The target is the putative methyltransferase YcgJ from Planctomycetaceae.

Target sequence: MSKDLFRGTVPYYSRYRVPYPEPLLAKIRTKSALSGQGSLLDLGCGTGEIALRMAPFFRDVTAVDIDPEMLAAAEQKAQKRGIETIQWLNQSAEQFSADTDSFELVTIGAAFHWMDRRTIAERVREWLQPGKPLVVLGYTSIWSGTADWLPLVQTVIKKWLGEKRRAGSGEFPDAIDPHELVLTKSGYTLDEFEYQHPHTWTLDELIGNLYSTSFASPAVLGDKQSAFEADLRKTLLDYNSSGTYQEEMTFYALIATPY

The site spans helices, loops and strands, and mixes prolines and other nonpolar residues with charged side chains. The binder is an 88-residue minibinder that meets it mainly through a three-stranded sheet.

Starting binder sequence: MHWDVLQLKVDKEEAEEIKEILEKFFEEKKEESEEIKKYYGLFLVVFGNRLWVQLYTESYNEELFEKLEDEIFDIAKSKLKELKRRKQ

Predicted complex (target, then binder):
């Protein structure tokens, strides 16, 4: 995963990313049968949403991310809240290593597609305590959602940034195998859960959320940012003059247990 | 959706007293506001010598969330200070 994927996004990420629903995280905790004395590994932890929210249920947390700006923000959040049980590591997931049977749970939130998924899944099997899961979390992106107005947003992005989806300074990879297939081929059985969240965007929230992404950040847009934003605002206001936009967001968890 | 969390270092008795006052306060807030009643959750988790105070909502209103969060966290911190002084 390239270090420049999310360059300049941290203020928008911290404010405008929609967090995982508590029912989804509660399901993960139940399925993991946590002892209250184990360790959590959060790979690709970003600004610490999973690590911070799950920390109460573990003796300690190891949170790994390649982006030092994400980690600085996460560490500040932890410090302000008196949270001292999280070790923040600036590494790629591929550089990280641990002893066998070290973790009661391993989580990967919205980051697995950036990793060497087969290698990571195989290595995590060795780090997990017996019978404990790797959990891959995510949500439907703007590119795969079903709301009527999402194609308008996609068209504006393509107009300003090209037909190929951006990923930082580069391009998003071509179609790849589903996470489910990679996990089952890596020696896991899966329980899959979804949570549907009806979400209402304002224009400011939607634009801020776009600026938190690898494909439409201020860094990716560069000097086109102001014109892009004006075009997007006009396009969406022409569609719905109230400036609010409804979406059924799907959040998911792939709870992968080694066999 | 939106969440925030506070960790306090506590003993068992301190944790129970803080949980009790926060639960009572939160129930009162649910009686005062249909939005809080319908969309908010207060999670109080004790783990060893730590108490975790987590506020979560499915319907984020920044002004309401931050006000409620400030009240809850201030009550928790103030109660802890009171309890520490009793033991001197």
């Amino acid at each position: 995963m390239s270090k420049d994927l999310f360059r300049g996004t941290v203020p928008y990420y911290s404010r405008y990313r929609v967090p995982y629903p508590e029912p989804l995280l509660a399901k993960i905790r139940t399925k993991s049968a946590l002892s209250g004395q184990g360790s959590l590994l959060d790979l690709g932890c970003g600004t610490g949403e999973i690590a911070l929210r799950m920390a109460p249920f573990f003796r300690d947390v190891t949170a790994v991310d390649i982006d030092p700006e994400m980690l600085a923000a996460a560490e500040q959040k932890a410090q302000k809240r008196g949270i001292e049980t999280i070790q923040w590591l600036n590494q790629s997931a591929e550089q990280f290593s641990a002893d066998t049977d070290s973790f009661e749970l391993v989580t990967i939130g919205a980051a697995f597609h950036w990793m060497d998924r087969r290698t990571i899944a195989e290595r995590v099997r060795e780090w997990l305590q017996p019978g404990k899961p790797l959990v891959v979390l995510g949500y439907t992106s703007i590119w795969s959602g079903t709301a009527d107005w999402l194609p308008l947003v996609q068209t504006v992005i393509k107009k300003w940034l090209g037909e190929k989806r951006r990923a930082g300074s580069g391009e998003f990879p071509d179609a790849i195998d589903p996470h489910e297939l990679v996990l089952t081929k890596s020696g896991y059985t899966l329980d899959e859960f979804e949570y549907q969240h009806p979400h209402t965007w304002t224009l400011d929230e939607l634009i801020g959320n776009l600026y938190s992404t690898s494909f439409a950040s201020p860094a990716v847009l560069g000097d086109k940012q102001s014109a892009f934003e004006a075009d997007l605002r006009k396009t969406l206001l022409d569609y719905n003059s109230s400036g609010t936009y409804q979406e059924e967001m799907t959040f998911y968890a792939l709870i992968a247990t080694p066999y | 959706m939106h969440w925030d969390v506070l960790q306090l270092k506590v003993d068992k008795e301190e944790a129970e007293e803080i949980k009790e006052i926060l639960e009572k306060f939160f129930e009162e807030k649910k009686e005062e506001s249909e939005e809080i009643k319908k969309y908010y959750g207060l999670f109080l988790v004790v783990f060893g010598n730590r108490l975790w105070v987590q506020l979560y909502t499915e319907s984020y209103n920044e002004e309401l969330f931050e006000k409620l969060e400030d009240e809850i966290f201030d009550i928790a911190k103030s109660k802890l200070k009171e309890l520490k002084r009793r033991k001197q």

At the start, the binder's N-terminus and first strand run from target Pro19 past Arg53 to Arg81 and Glu84. Its second and third strands face target Glu22, Gly36 and the loop from Pro56 to Phe58. All structures and outcomes here come from computation, and none has been measured.

## Variant 1: E58D

E58D is disfavored by the calculation. In the starting design, binder Glu58 reaches from a loop to hydrogen bond with target Tyr195. Aspartate keeps the charge but is one methylene shorter, so it may fall short of that partner, although the variant gives no reliable model in which to check. The starting design remains the running best.

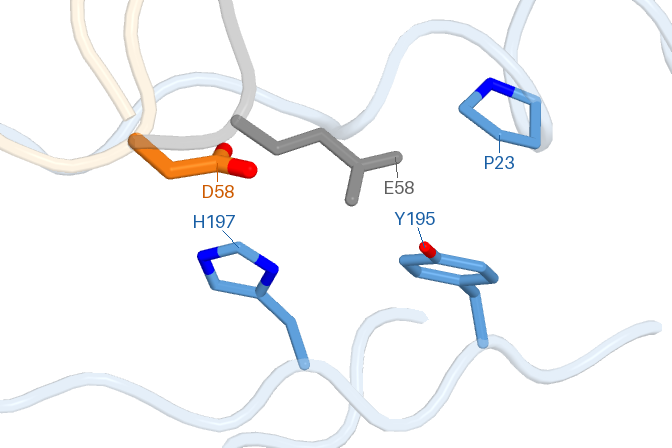
E58D near target Pro23, Tyr195 and His197, with the old side chain in gray, the new one in orange and target residues in blue. Dashes in these pictures mark polar contacts in a single prediction; only those that persist from model to model count as bonds in the text.

## Variant 2: F43M/Y56I

The calculation strongly favors F43M/Y56I. On the binder's second strand, Phe43 rests against target Glu22, and methionine keeps that contact while also reaching target Phe57. On the third strand, Tyr56 also lies against target Glu22, whereas isoleucine only grazes target Tyr20 and Arg53. Binder Met1 picks up target Val18.

Replacing bulky rings with aliphatic side chains may let the sheet settle more comfortably, but this variant cannot apportion the credit. Both changes are carried forward.

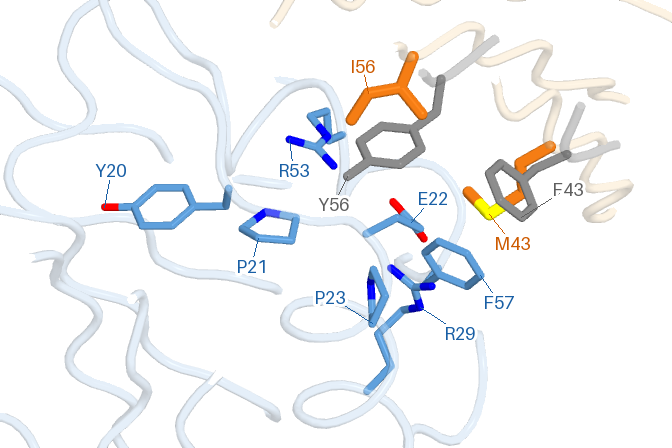
F43M/Y56I with target Tyr20, Glu22, Arg53 and Phe57.

## Variant 3: V5I

V5I is predicted to be very harmful. Binder Val5, on the first strand, makes only glancing contact with target Leu52, Arg53, Arg81 and Ile83. That could look like room to fill, yet with isoleucine the binder cannot be placed with confidence. The space may be too tight for even one more carbon, and valine stays.

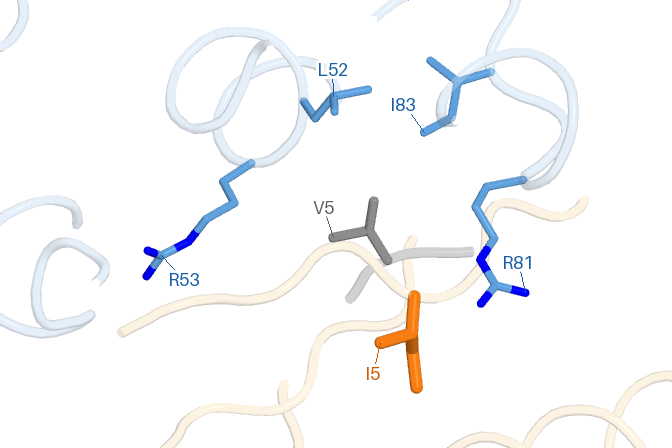
V5I overlaid on the earlier design's pose, among target Leu52, Arg53, Arg81 and Ile83.

## Variant 4: L6N/E58N

Relative to the running best, L6N/E58N is disfavored. Binder Asn6 lies against target Arg81, as the leucine does. In the loop, Asn58 keeps the contact that Glu58 now makes with target His197, and adds a hydrogen bond to it and a backbone hydrogen bond to target His199.

The binder's N-terminus also rearranges: His2 engages target Tyr16, Arg17 and Pro19, while Met1 leaves target Val18, Pro19 and His197. The lost methionine packing may outweigh the new polar contacts, or asparagine may suit the first strand poorly. Neither change is kept.

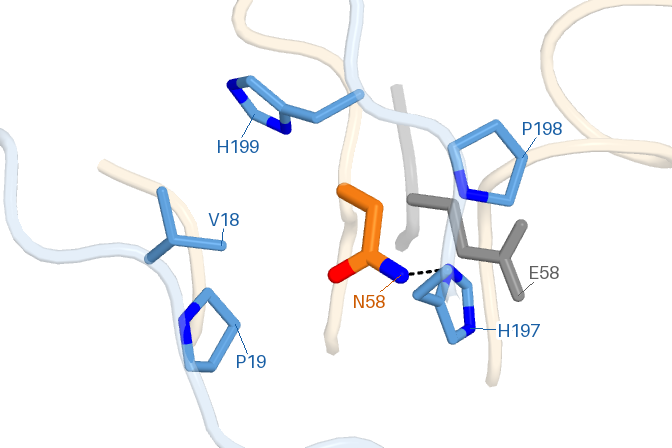
E58N beside target Val18, Pro19, His197 and His199.

## Variant 5: M1I/W3N

M1I/W3N is heavily disfavored by the calculation. In the running best, binder Met1 lies across target Val18, Pro19, Pro21 and His197, and binder Trp3 sits among target Pro19, Glu49, Leu52, Arg53 and Lys77. The variant yields no dependable complex. Isoleucine lacks methionine's reach and asparagine lacks tryptophan's broad face, so lost packing at either position could be responsible. The running best is unchanged.

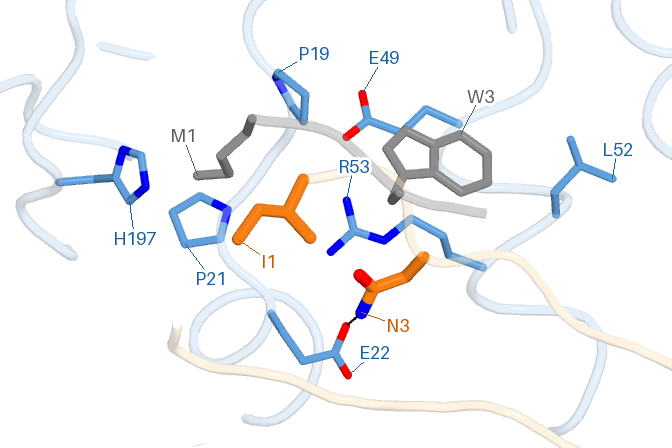
M1I/W3N with target Pro19, Pro21, Glu49, Leu52, Arg53 and His197.

## Variant 6: W3Y/E28K

The pair W3Y/E28K is predicted to be very harmful and is dropped. Tyrosine offers a smaller, hydroxyl-bearing ring where binder Trp3 spans target Pro19, Leu52 and Arg53. Binder Glu28, in the first helix, has no persistent contact with the target. With no trustworthy bound model, the tryptophan is the likelier cause, though the charge reversal could also affect the binder itself.

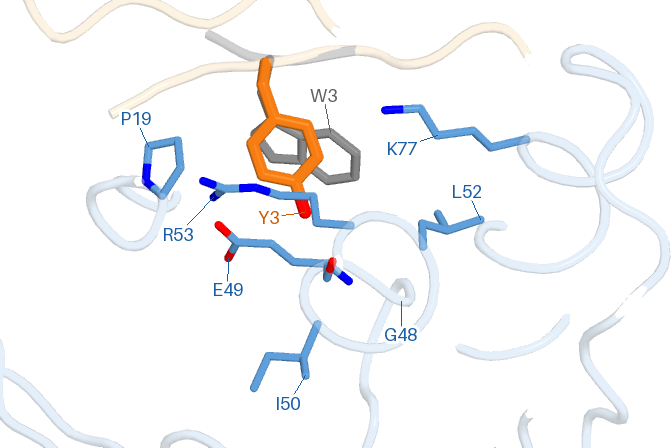
W3Y superimposed on the earlier design's pose, near target Pro19, Glu49, Leu52, Arg53 and Lys77.

## Variant 7: V5F/E58N

The calculation strongly disfavors V5F/E58N. Binder Val5 sits lightly against target Arg53, Ile83 and their neighbors, and Glu58 touches target His197; after the changes, the binder's placement is uncertain. E58N still allows a defined complex in variant 4, while enlarging Val5 alone does not in variant 3. Crowding by phenylalanine is therefore the more plausible explanation. Neither change is carried forward.

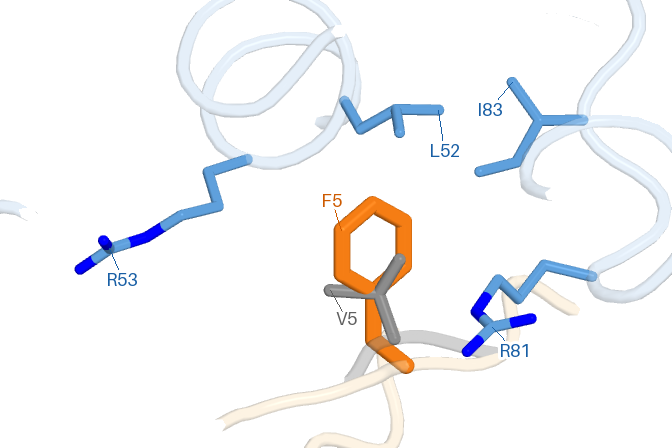
V5F among target Leu52, Arg53, Arg81 and Ile83.

## Variant 8: Q54T

Q54T is predicted to be helpful and joins F43M/Y56I in the running best. Binder Gln54, on the third strand, hydrogen bonds to target Glu22, while threonine merely brushes target Pro56. Elsewhere, binder Gln7 moves a hydrogen bond from the backbone of target Gly82 to that of Glu84. Binder Met1 loses target Val18, and binder Met43 loses target Phe57.

These contacts do not explain the gain. One possibility is that threonine, being beta-branched, steadies the strand.

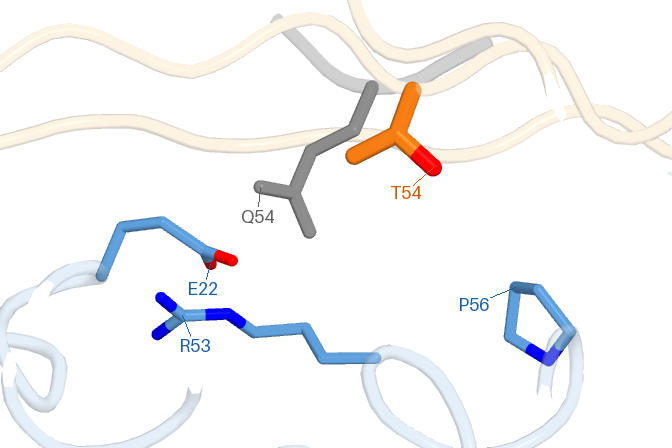
Q54T near target Glu22, Arg53 and Pro56.

## Variant 9: I56Y

I56Y, which restores the starting residue, is strongly disfavored. In the running best, binder Ile56 has settled against target Glu22, and with tyrosine no convincing complex forms in the model. The ring may be too large for the interface as it now sits. This supports a role for Y56I in variant 2, although the surrounding residues differ. Isoleucine is retained.

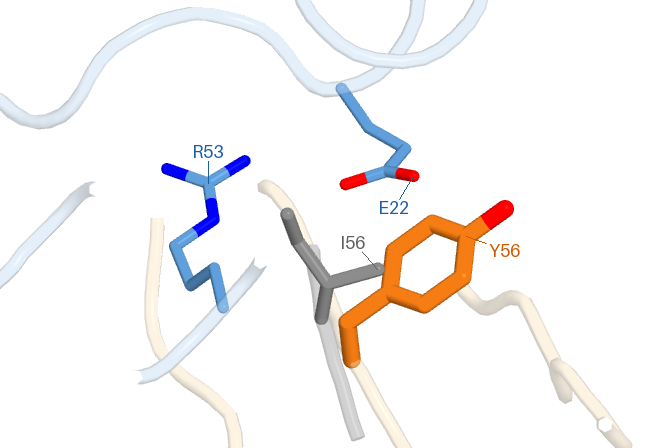
I56Y beside target Glu22 and Arg53.

## Variant 10: W3Y

On its own, W3Y is predicted to be very harmful. The packing of binder Trp3 against target Pro19, Glu49, Leu52, Arg53 and Lys77 gives way to an unreliable model, so E28K is not needed to explain variant 6. An aromatic ring alone appears insufficient. The larger indole probably covers the proline, the leucine and the aliphatic stems of the charged residues in a way that tyrosine cannot. Trp3 stays.

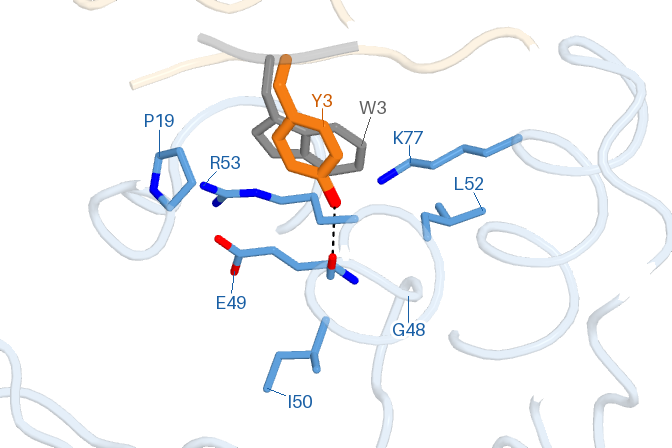
W3Y with target Pro19, Glu49, Leu52, Arg53 and Lys77.

## Variant 11: T54V/I56Y

T54V/I56Y is disfavored by a wide margin, leaving the running best as it is. Binder Thr54 skims target Pro56 and Ile56 contacts target Glu22, but the new side chains cannot be located with confidence. Valine has nearly the shape of threonine, with a methyl in place of the hydroxyl. It does not rescue I56Y, and its own effect remains unknown.

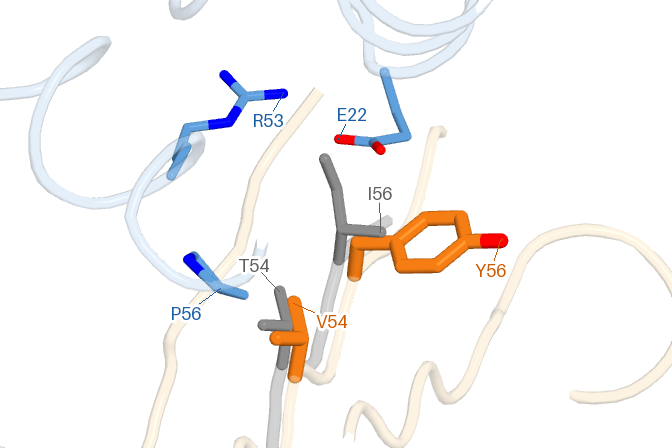
T54V/I56Y near target Glu22, Arg53 and Pro56.

## Variant 12: V45F/E58T

Together, V45F/E58T are predicted to be very harmful. Binder Val45, on the second strand, fits against target Pro56 and Phe57, while Glu58 at this stage only grazes target Pro23. The variant has no well-defined bound position. A phenyl ring may push the sheet away where valine already makes contact, but the loop change cannot be excused, since E58D alone is also disfavored. Both changes are set aside.

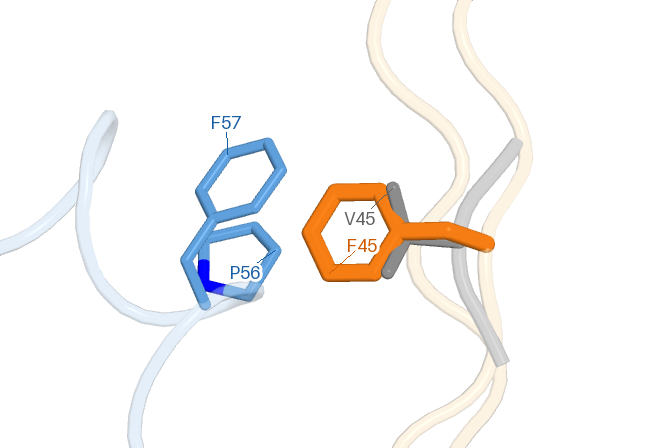
V45F overlaid on the earlier design's pose, beside target Pro56 and Phe57.

## Variant 13: F47Y/R50F

The calculation heavily disfavors F47Y/R50F. Binder Phe47, on the second strand, lies against target Gly36, Gln37, Phe58 and Arg59, and Arg50, on the third, leans on target Thr85. No reliable contacts can be read for the replacements. The added hydroxyl may crowd the target loops, or phenylalanine may be a poor substitute for a flexible, charged arginine. The running best stands.

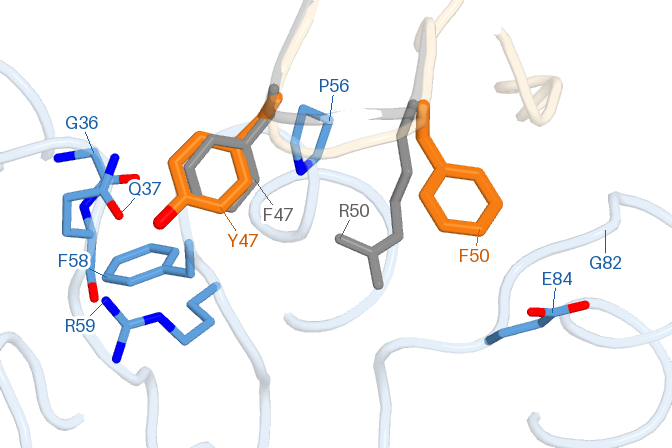
F47Y/R50F laid over the earlier design's pose, with target Gly36, Gln37, Phe58, Arg59 and Glu84.

## Variant 14: F47N

F47N is strongly favored by the calculation and is carried forward. Where binder Phe47 simply rests on the target loops, Asn47 hydrogen bonds to the backbone of target Gly36, Pro56 and Phe58, and also to target Gln37. Binder Gln7 regains its bond to the backbone of target Gly82, binder Met43 shifts from target Glu22 to Phe57, and binder Tyr60 loses target His199.

These loops seem to present backbone groups in need of polar partners. A small amide can both donate and accept hydrogen bonds there, which likely accounts for its advantage over a phenyl ring.

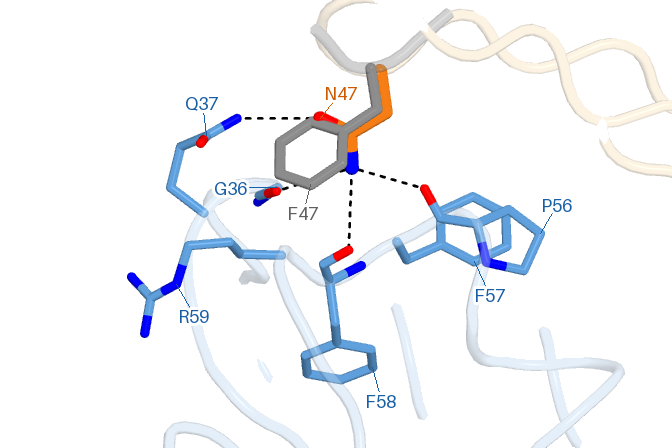
F47N among target Gly36, Gln37, Pro56 and Phe58.

## Variant 15: R50P/E62D

R50P/E62D is predicted to be harmful and is not kept. In the binder's third helix, Asp62 preserves the salt bridge that Glu62 makes with target Arg15. Pro50, however, loses the arginine's contact with target Thr85. Binder Gln7 also lets go of target Gly82, although Asn47 gains packing against target Gly36. Proline lacks a backbone NH and may distort the third strand, making it the likelier cause, but the changes are not tested separately.

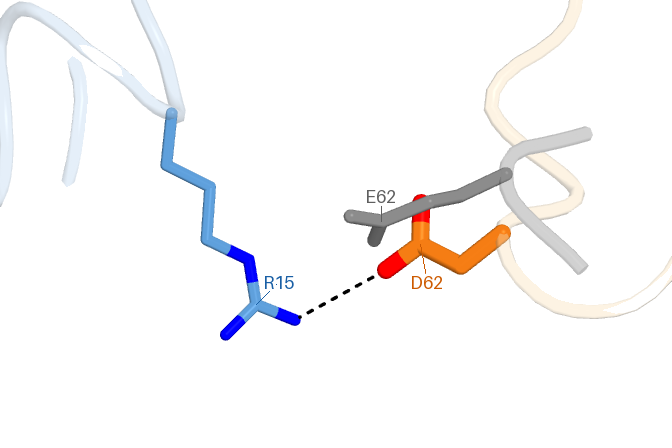
E62D beside target Arg15.

## The resulting design

The overall best is variant 14, which carries F43M/F47N/Q54T/Y56I. The calculation strongly favors it over the start and models its interface with confidence.

Final binder sequence: MHWDVLQLKVDKEEAEEIKEILEKFFEEKKEESEEIKKYYGLMLVVNGNRLWVTLITESYNEELFEKLEDEIFDIAKSKLKELKRRKQ

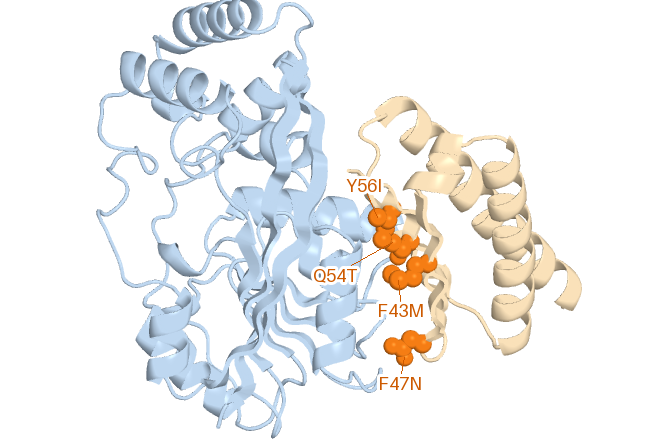
The whole final complex, with the target in pale blue, the binder in pale orange and side chains that differ from the start as orange spheres.

## What the target wants from a binder

The predictions favor tryptophan at binder position 3, against target Pro19, Leu52 and Arg53, and asparagine at position 47, bonding to the target's loop backbone. Between them they favor modest side chains on the sheet: valine at 5, threonine at 54 and isoleucine at 56. Glutamate is preferred to aspartate at 58. Binder Met1, Leu6, Met43, Val45 and Arg50 supply further packing, though they are tested only in paired changes.

Other modelled contacts are never varied. Binder Asp4 and Glu69 form salt bridges with target Arg81, and binder Lys9 with target Glu84. Binder Gln7 bonds to the target backbone in that same stretch, and binder Trp52 covers target Ala55, Pro56 and Ile83.

The predictions argue against shrinking binder Trp3, enlarging Val5 or placing tyrosine at 56, and less certainly against phenylalanine at 45 or proline at 50. Overall, they favor side chains matched in size and polarity to the surface they face over added bulk or extra hydrogen bonds alone.